# Nanobody design against a DUF503 domain-containing protein

The target is a DUF503 domain-containing protein from Candidatus Cloacimonadota.

Target sequence: MKIGNCVVEIYIPNTSTLKEKRSVIKGLKDRIHNKFNVSISEIDKNDNHKHSTIAFVTVSNSSRYTDKILAQVIKFMEKQKQFEIISYNTEIF

Starting nanobody, numbered sequentially along the chain: QVQLVETGGGLVQPGGSLRLSCTASGFLSDYLAVTWYRQAPGKQRELVAVILMQNGNSNYTDSVRGRFTISRDNTKNMVYLQMNSLKPEDTAVYYCNVLGNTSWGQGTQVTVSS

The two are predicted to dock like this:
Amino acid sequence: MKIGNCVVEIYIPNTSTLKEKRSVIKGLKDRIHNKFNVSISEIDKNDNHKHSTIAFVTVSNSSRYTDKILAQVIKFMEKQKQFEIISYNTEIF
Amino acid sequence: QVQLVETGGGLVQPGGSLRLSCTASGFLSDYLAVTWYRQAPGKQRELVAVILMQNGNSNYTDSVRGRFTISRDNTKNMVYLQMNSLKPEDTAVYYCNVLGNTSWGQGTQVTVSS
């Protein structure tokens, strides 16, 4: 059994309010939930309209499949136009 | 900092069942995953089961698959481990935790005696 965890820092250039940011984050979470078997949440910078720290988690029976899912979610996020990835860090247990 | 509380352990005969309960000082539903671990005397703590809190998907270590079921009840702020067909090798202290937390509760002792 393997648990994959990824923490992502993003920059959101085109928001002027926390309400606009929360809409961007909710849309991202909904699309990721629909495409991937992961849990995802904003875990830091909740009161910052330009930045967010997002974590997502998946589980599988193999490190290879777990790595694949983490990479697919990151590639999906890289294609989104509403924000930029600053950095991310992955860990498998 | 999250404080975990495990309950429901006890002494049971081989083939018996127990249900363990996990709660926390905060809402478990705010975390991405809740895990159960166990530690037998003289052994390292091992991961037993995990549940993803947003979709309910779960997984198990091979030695318990088909016998143990992890589940959640967000209205009661609980995560459960239903343990069926218990074997002497399941004897351990069982701990729950949330992903990213390094603090452990006291655990709950499960003893399966022949």

All structures and binding effects here are model predictions, and experiments might show something different.

## CDR2 and the surface around target Val59

The first design changes the binder's leucine 52 to aspartate, asparagine 57 to histidine and asparagine 59 to isoleucine, all in CDR2. The combination is predicted to be deleterious. In the parent, meaning the best design so far, Leu52 rests on target Val38 and Val59, Asn57 hydrogen-bonds to target Asn37, and Asn59 bonds to the backbone of target Ser60. The variant cannot be placed reliably. Putting a carboxylate against valines is a plausible cost, but the edits cannot be separated.

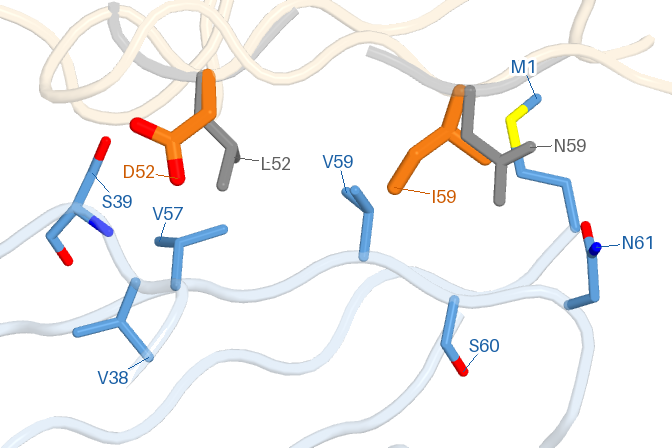
Asparagine 59 to isoleucine and leucine 52 to aspartate, overlaid on the parent's pose near target Met1, Val38 and Val59, with old side chains gray, new ones orange and target residues blue. The close-ups each come from a single predicted structure, whose polar contacts are dashed; only those that persist from model to model count as bonds in the text.

Changing leucine 52 to phenylalanine alone is also predicted to be deleterious, and again no convincing pose emerges. The side chain is still hydrophobic, so the likely trouble is fitting a rigid ring against the target valines.

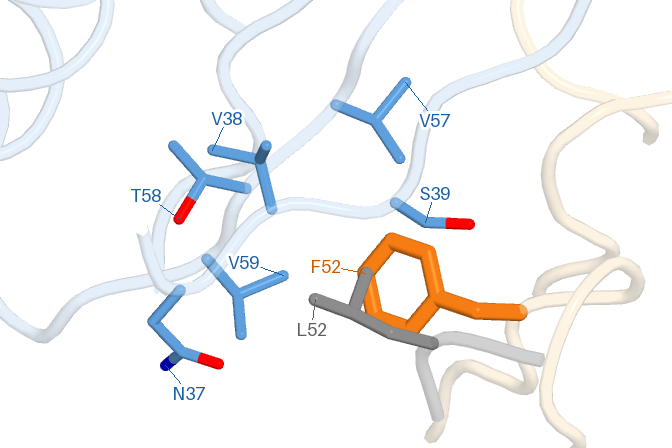
Leucine 52 to phenylalanine, beside target Val38, Val57 and Val59.

## CDR1 and the target strand from Ser39 to Ile43

In CDR1, leucine 32 to proline is predicted to be beneficial. Proline keeps the backbone hydrogen bond to target Ser39 and the packing against Ser39, Ile40, Ala55 and Val57, though it gives up Ser41 and Phe56. Its binder neighbours gain contacts, Tyr31 with target Ile43 and Ala33 with target Val57, while CDR2 loses some. The ring may hold the loop in a shape that suits this strand. This design becomes the parent.

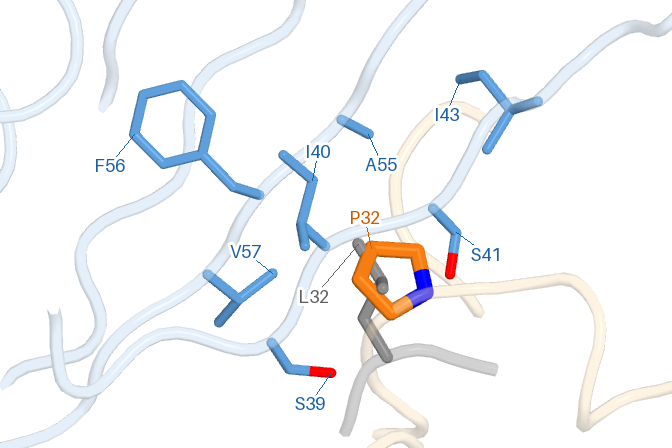
Leucine 32 to proline, with target Ser39, Ile40, Ala55 and Val57.

The next design pairs aspartate 30 to glutamine in CDR1 with threonine 102 to arginine in CDR3, and is predicted to be beneficial. Asp30 only grazes target Ser41, Glu42, Ile43 and Lys45, whereas the longer, uncharged Gln30 hydrogen-bonds to the backbone of target Ile43. Neither residue at binder position 102 makes a lasting contact. That points toward glutamine without isolating it, and both edits are carried forward.

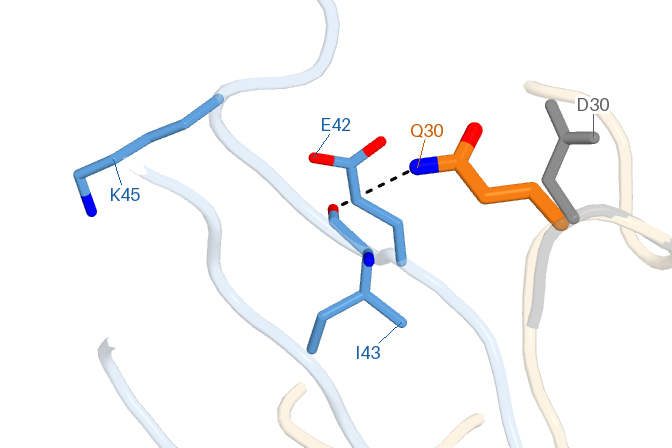
Aspartate 30 to glutamine, near target Glu42, Ile43 and Lys45.

Tyrosine 31 to threonine is predicted to be deleterious. The tyrosine lies against target Ile43, while the short threonine merely brushes target Ser41. Binder Gln30 also loses its bond to the Ile43 backbone, suggesting that the ring helps seat this part of CDR1. Tyr31 stays.

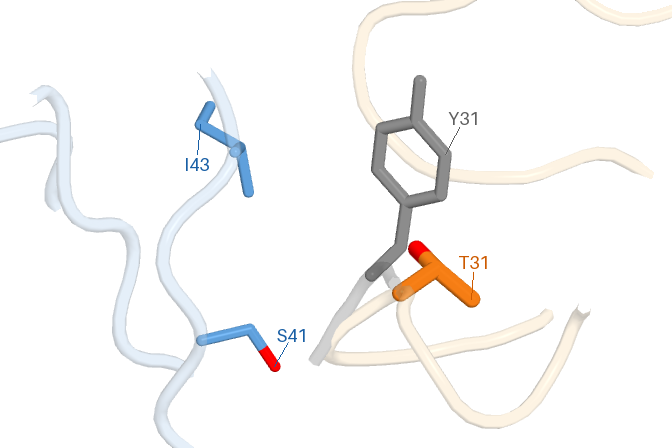
Tyrosine 31 to threonine, with target Ser41 and Ile43.

## CDR3, CDR2 and the face of the sheet

In CDR3, changing glycine 100 to arginine is predicted to be beneficial. Glycine has no stable contact, but arginine reaches across the target sheet to hydrogen-bond with Asn5 and with the side chain and backbone of Asn89. It also lies against target Val7 and forms a salt bridge with Glu91. An aliphatic stem with a charged, hydrogen-donating tip seems well matched to this mixed patch. Arg100 joins the parent.

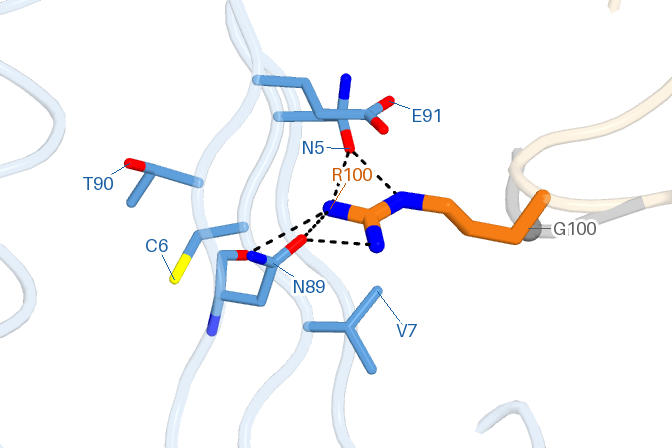
Glycine 100 to arginine, among target Asn5, Val7, Asn89 and Glu91.

The CDR2 edit methionine 53 to isoleucine is predicted to be neutral. Either side chain only skims target Ser39, and the contacts gained and lost elsewhere bring no clear net change. The parent keeps methionine.

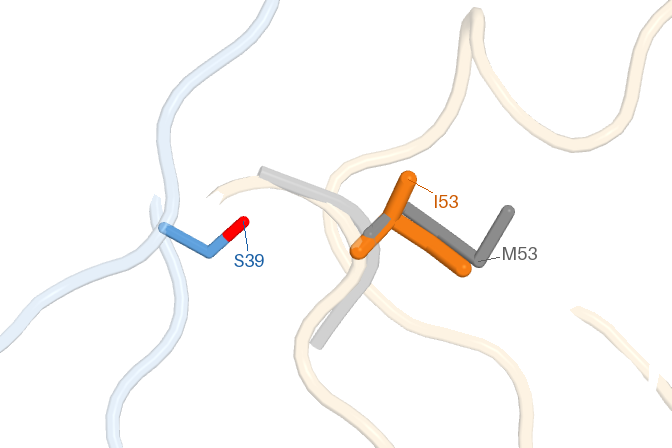
Methionine 53 to isoleucine, beside target Ser39.

Together, proline 32 to arginine, leucine 99 to glutamate and arginine 100 to histidine are predicted to be strongly deleterious. No dependable pose is found, so the explanation rests on the parent. A long, charged side chain replaces the closely packed Pro32, a carboxylate replaces Leu99 against target Asn5, and histidine probably cannot span Arg100's network. Any of these could contribute.

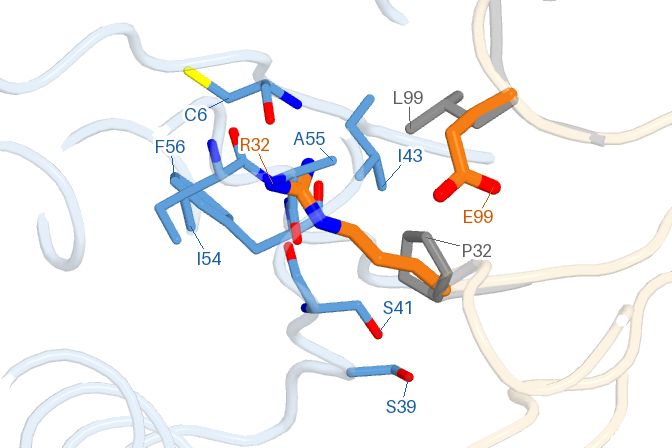
Proline 32 to arginine and leucine 99 to glutamate, overlaid on the parent's pose near target Cys6, Ser39, Ser41 and Ala55.

Leucine 52 to valine is predicted to be strongly deleterious. In the current parent, Leu52 sits against target Ser39, Val57 and Val59, and with valine the binder has no trustworthy placement. Valine is shorter and branches close to the backbone, so it may fail to fill the site. Taken with phenylalanine, this suggests that hydrophobicity alone is not enough.

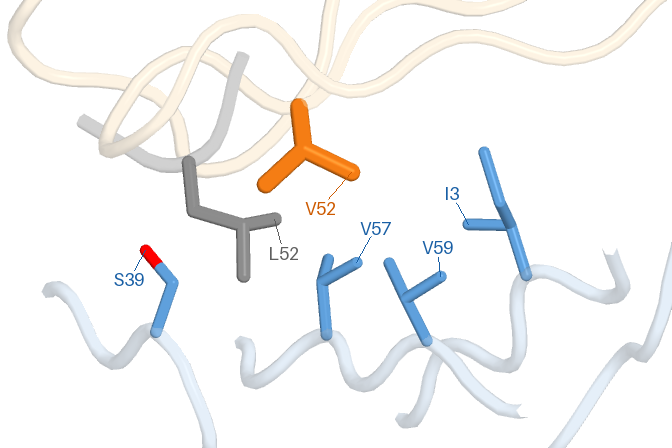
Leucine 52 to valine, with target Ile3, Ser39, Val57 and Val59.

Another CDR2 design combines leucine 52 to methionine, methionine 53 to isoleucine and asparagine 57 to glutamine. It is predicted to be beneficial. The flexible Met52 retains leucine's contacts and adds target Thr58. Asn57 has no persistent contact in this parent, whereas the longer Gln57 hydrogen-bonds to target Asn37. Ile53 remains peripheral and is neutral alone, so the gain probably comes from position 52, 57 or both. All three edits pass into the parent.

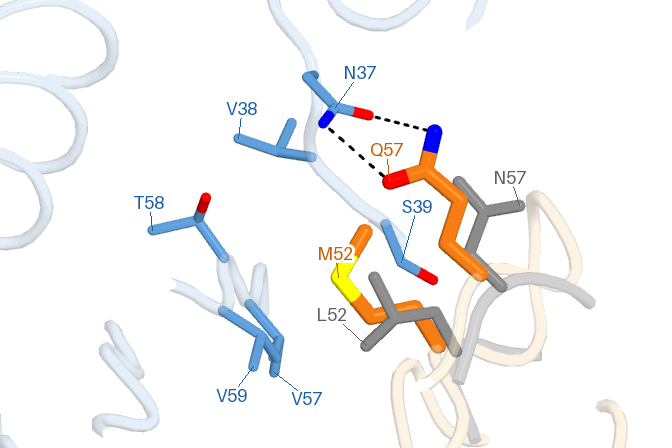
Leucine 52 to methionine and asparagine 57 to glutamine, near target Asn37, Val57, Thr58 and Val59.

## Around target Val57 and Val59

A design with alanine 33 to valine, isoleucine 53 to glycine and asparagine 59 to serine is predicted to be strongly deleterious. Val33 still meets target Val57, but Gly53 loses even the glancing contact with target Ser39, and Ser59 gives up most of asparagine's packing on target Met1 and Val59. The backbone bonds from binder Gln30 and Gln54 to the target also disappear. The loops may be seated less well, though no single edit can be blamed.

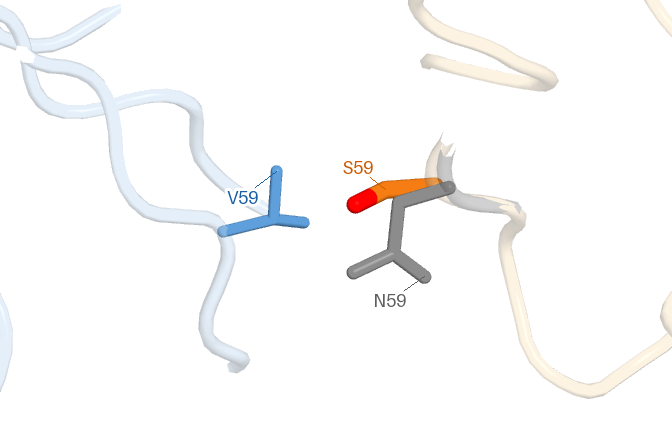
Asparagine 59 to serine beside target Val59, with the parent overlaid on the new pose.

On its own, alanine 33 to glycine is predicted to be strongly deleterious. Alanine's methyl group presses on target Val57, which glycine hardly reaches. That is a small contact for so large an effect, and added backbone freedom next to binder Pro32 may be part of the cost.

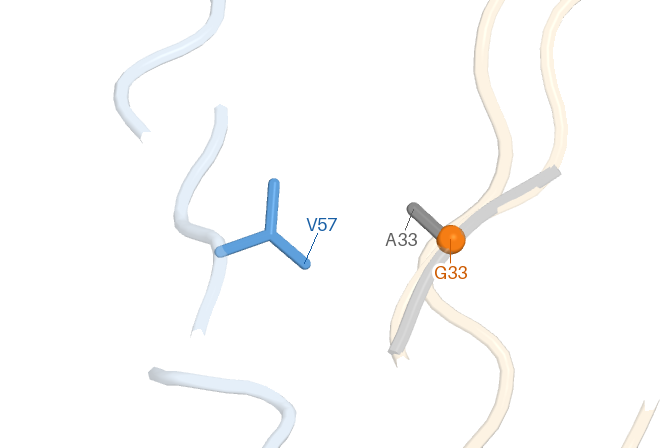
Alanine 33 to glycine, next to target Val57.

## The flanks at target Ile43, Asn89 and Asn37

Changing glutamine 30 to glutamate along with tyrosine 31 to phenylalanine is predicted to be strongly deleterious. In the parent, Gln30 bonds through its backbone to target Ser41, lies against target Ile43 and bonds to that residue's backbone. Glu30 keeps only fleeting contact, perhaps because its side chain cannot donate a hydrogen bond and brings negative charge near target Glu42. Binder position 31 is marginal with either ring, though its lost hydroxyl could also matter.

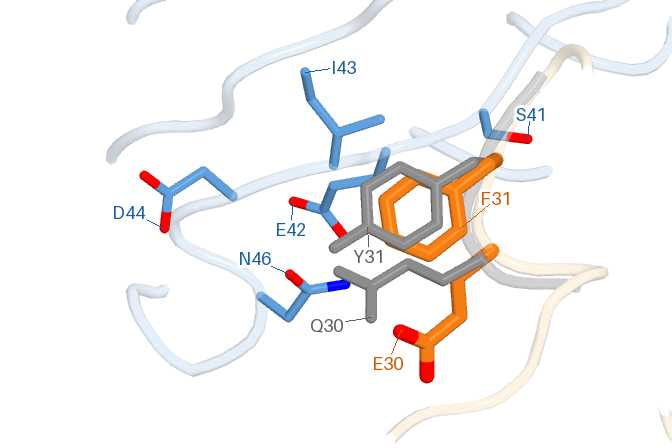
Glutamine 30 to glutamate and tyrosine 31 to phenylalanine, along target Ser41, Glu42 and Ile43.

Arginine 100 to alanine is predicted to be strongly deleterious. The hydrogen bonds to target Asn5 and Asn89 vanish, and alanine only just reaches Asn5 and Val7. This parent does not show the salt bridge to target Glu91, so arginine's value appears to extend beyond charge pairing to its reach and hydrogen bonding.

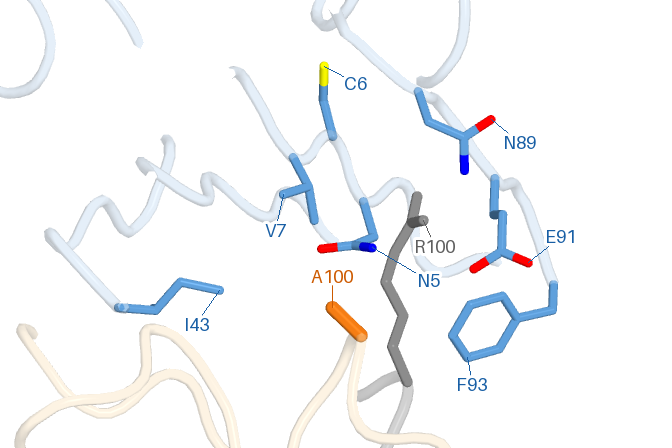
Arginine 100 to alanine, with target Asn5, Val7, Asn89 and Glu91.

In CDR2, asparagine 55 to glutamate is predicted to be strongly deleterious. Asn55 hydrogen-bonds to target Asn37, while Glu55 switches to target Ser39. Neighbouring binder Gln54 then loses both its backbone bond and its packing there, so the new hydrogen bond seems to displace a more useful arrangement.

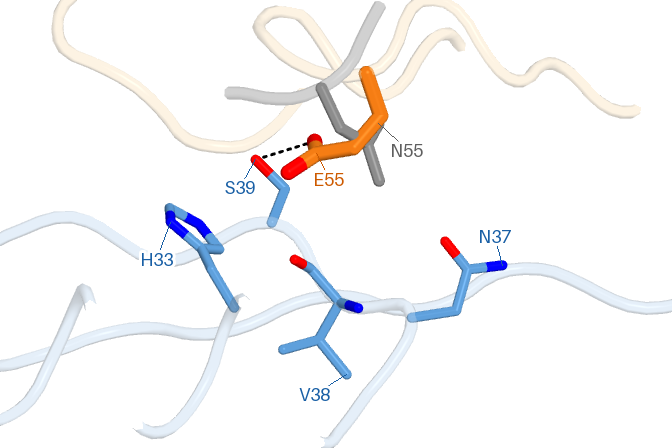
Asparagine 55 to glutamate, near target Asn37 and Ser39.

## Backbone contacts at target Ser39 and Ser41

The CDR1 pair of tyrosine 31 to arginine and proline 32 to alanine is predicted to be strongly deleterious. Tyr31 makes little contact in the parent, whereas Pro32 bonds to target Ser39 and nestles against target Ala55 and Val57. Losing proline's rigidity is a reasonable suspicion, but the variant has no reliable pose and the arginine could also be responsible.

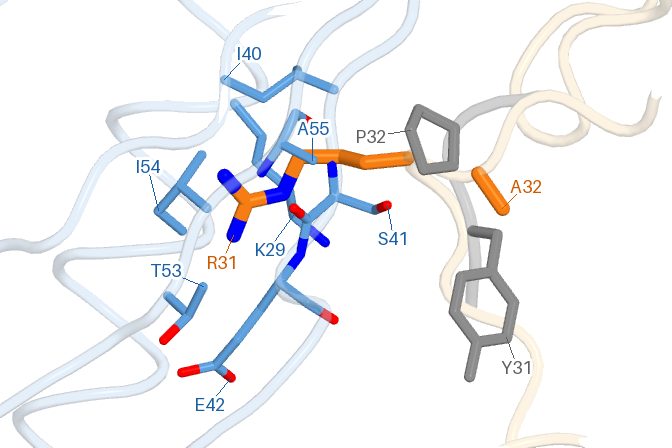
Proline 32 to alanine and tyrosine 31 to arginine, overlaid on the parent's pose near target Ile40, Ser41, Glu42 and Ala55.

Glutamine 30 to aspartate, proline 32 to leucine and arginine 100 to glycine restore the starting residues at these positions. This design is predicted to be strongly deleterious. Asp30 lacks the bonds to target Ser41 and Ile43, Leu32 still packs but without the backbone bond to target Ser39, and Gly100 disengages. The improved CDR2 apparently cannot make up for these combined losses.

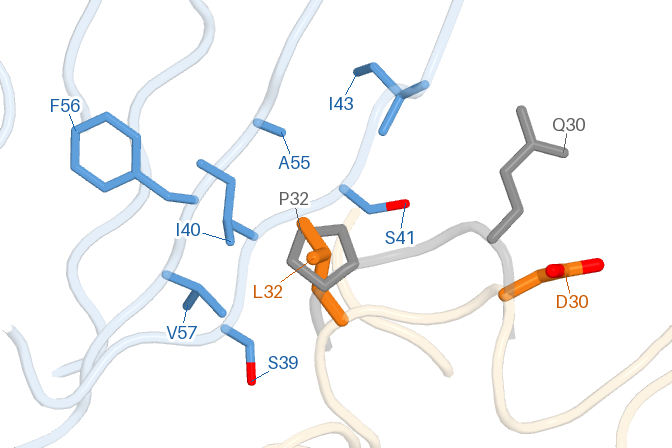
Proline 32 to leucine and glutamine 30 to aspartate, with target Ser39, Ser41, Ile43 and Ala55.

Glutamine 54 to glycine, in CDR2, is predicted to be deleterious. The backbone hydrogen bond to target Ser39 survives, but the packing against target Ser39 and Ser41 goes. The side chain therefore seems to contribute in its own right, although glycine may also loosen the loop. The parent is retained.

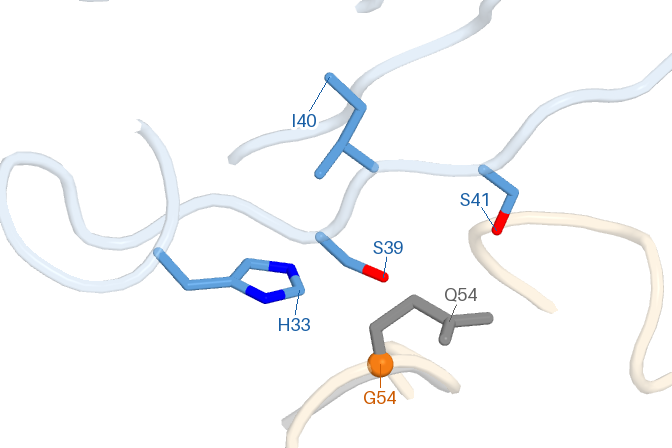
Glutamine 54 to glycine, near target His33, Ser39 and Ser41.

## The whole interface

The best design carries Gln30, Pro32, Met52, Ile53, Gln57, Arg100 and Arg102 in place of the starting residues. Together these edits are predicted to be strongly beneficial, and the interface is modelled with confidence.

Final nanobody: QVQLVETGGGLVQPGGSLRLSCTASGFLSQYPAVTWYRQAPGKQRELVAVIMIQNGQSNYTDSVRGRFTISRDNTKNMVYLQMNSLKPEDTAVYYCNVLRNRSWGQGTQVTVSS

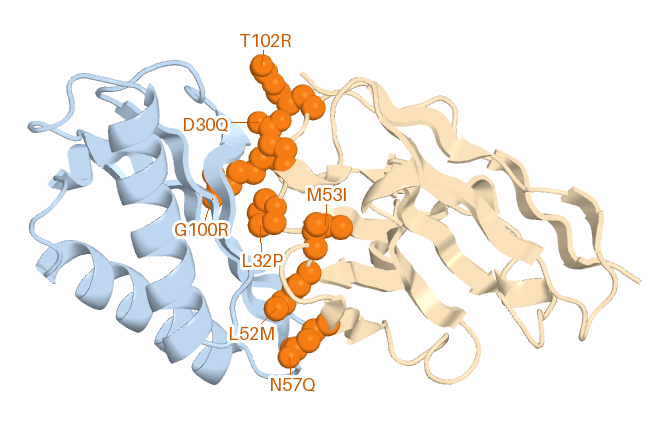
The final complex, with the target pale blue, the binder pale orange and side chains that differ from the start as orange spheres.

The predictions favor a binder that hydrogen-bonds along the target strand from Ser39 to Ile43 while covering the hydrophobic sheet beside it. In CDR1, that means a neutral amide at 30, tyrosine in preference to threonine at 31, proline at 32 and alanine at 33 against target Val57.

In CDR2, they favor a long, flexible hydrophobe at 52, methionine or leucine, over target Val57 and Val59. Amides surround it: Gln54 on target Ser39 and Ser41, Asn55 and Gln57 at target Asn37, and Asn59 on target Met1 and Val59. Binder Leu47 and Val50, never varied, cover target Ile3. In CDR3, Leu99 lies on target Asn5 and Phe93, and arginine at 100 supplies hydrogen bonds to target Asn5 and Asn89. The preferences at binder positions 30, 57, 59 and 99, and for methionine at 52, rest on combined edits, while 53 and 102 make little direct contact.

The predictions disfavor a ring or a short branched side chain at 52, glycine at 33 or 54, a small residue at 100, and an acid at 55 or, less certainly, at 30. They also argue against gaining a side-chain contact at the expense of the backbone bonds to target Ser39 and Ser41.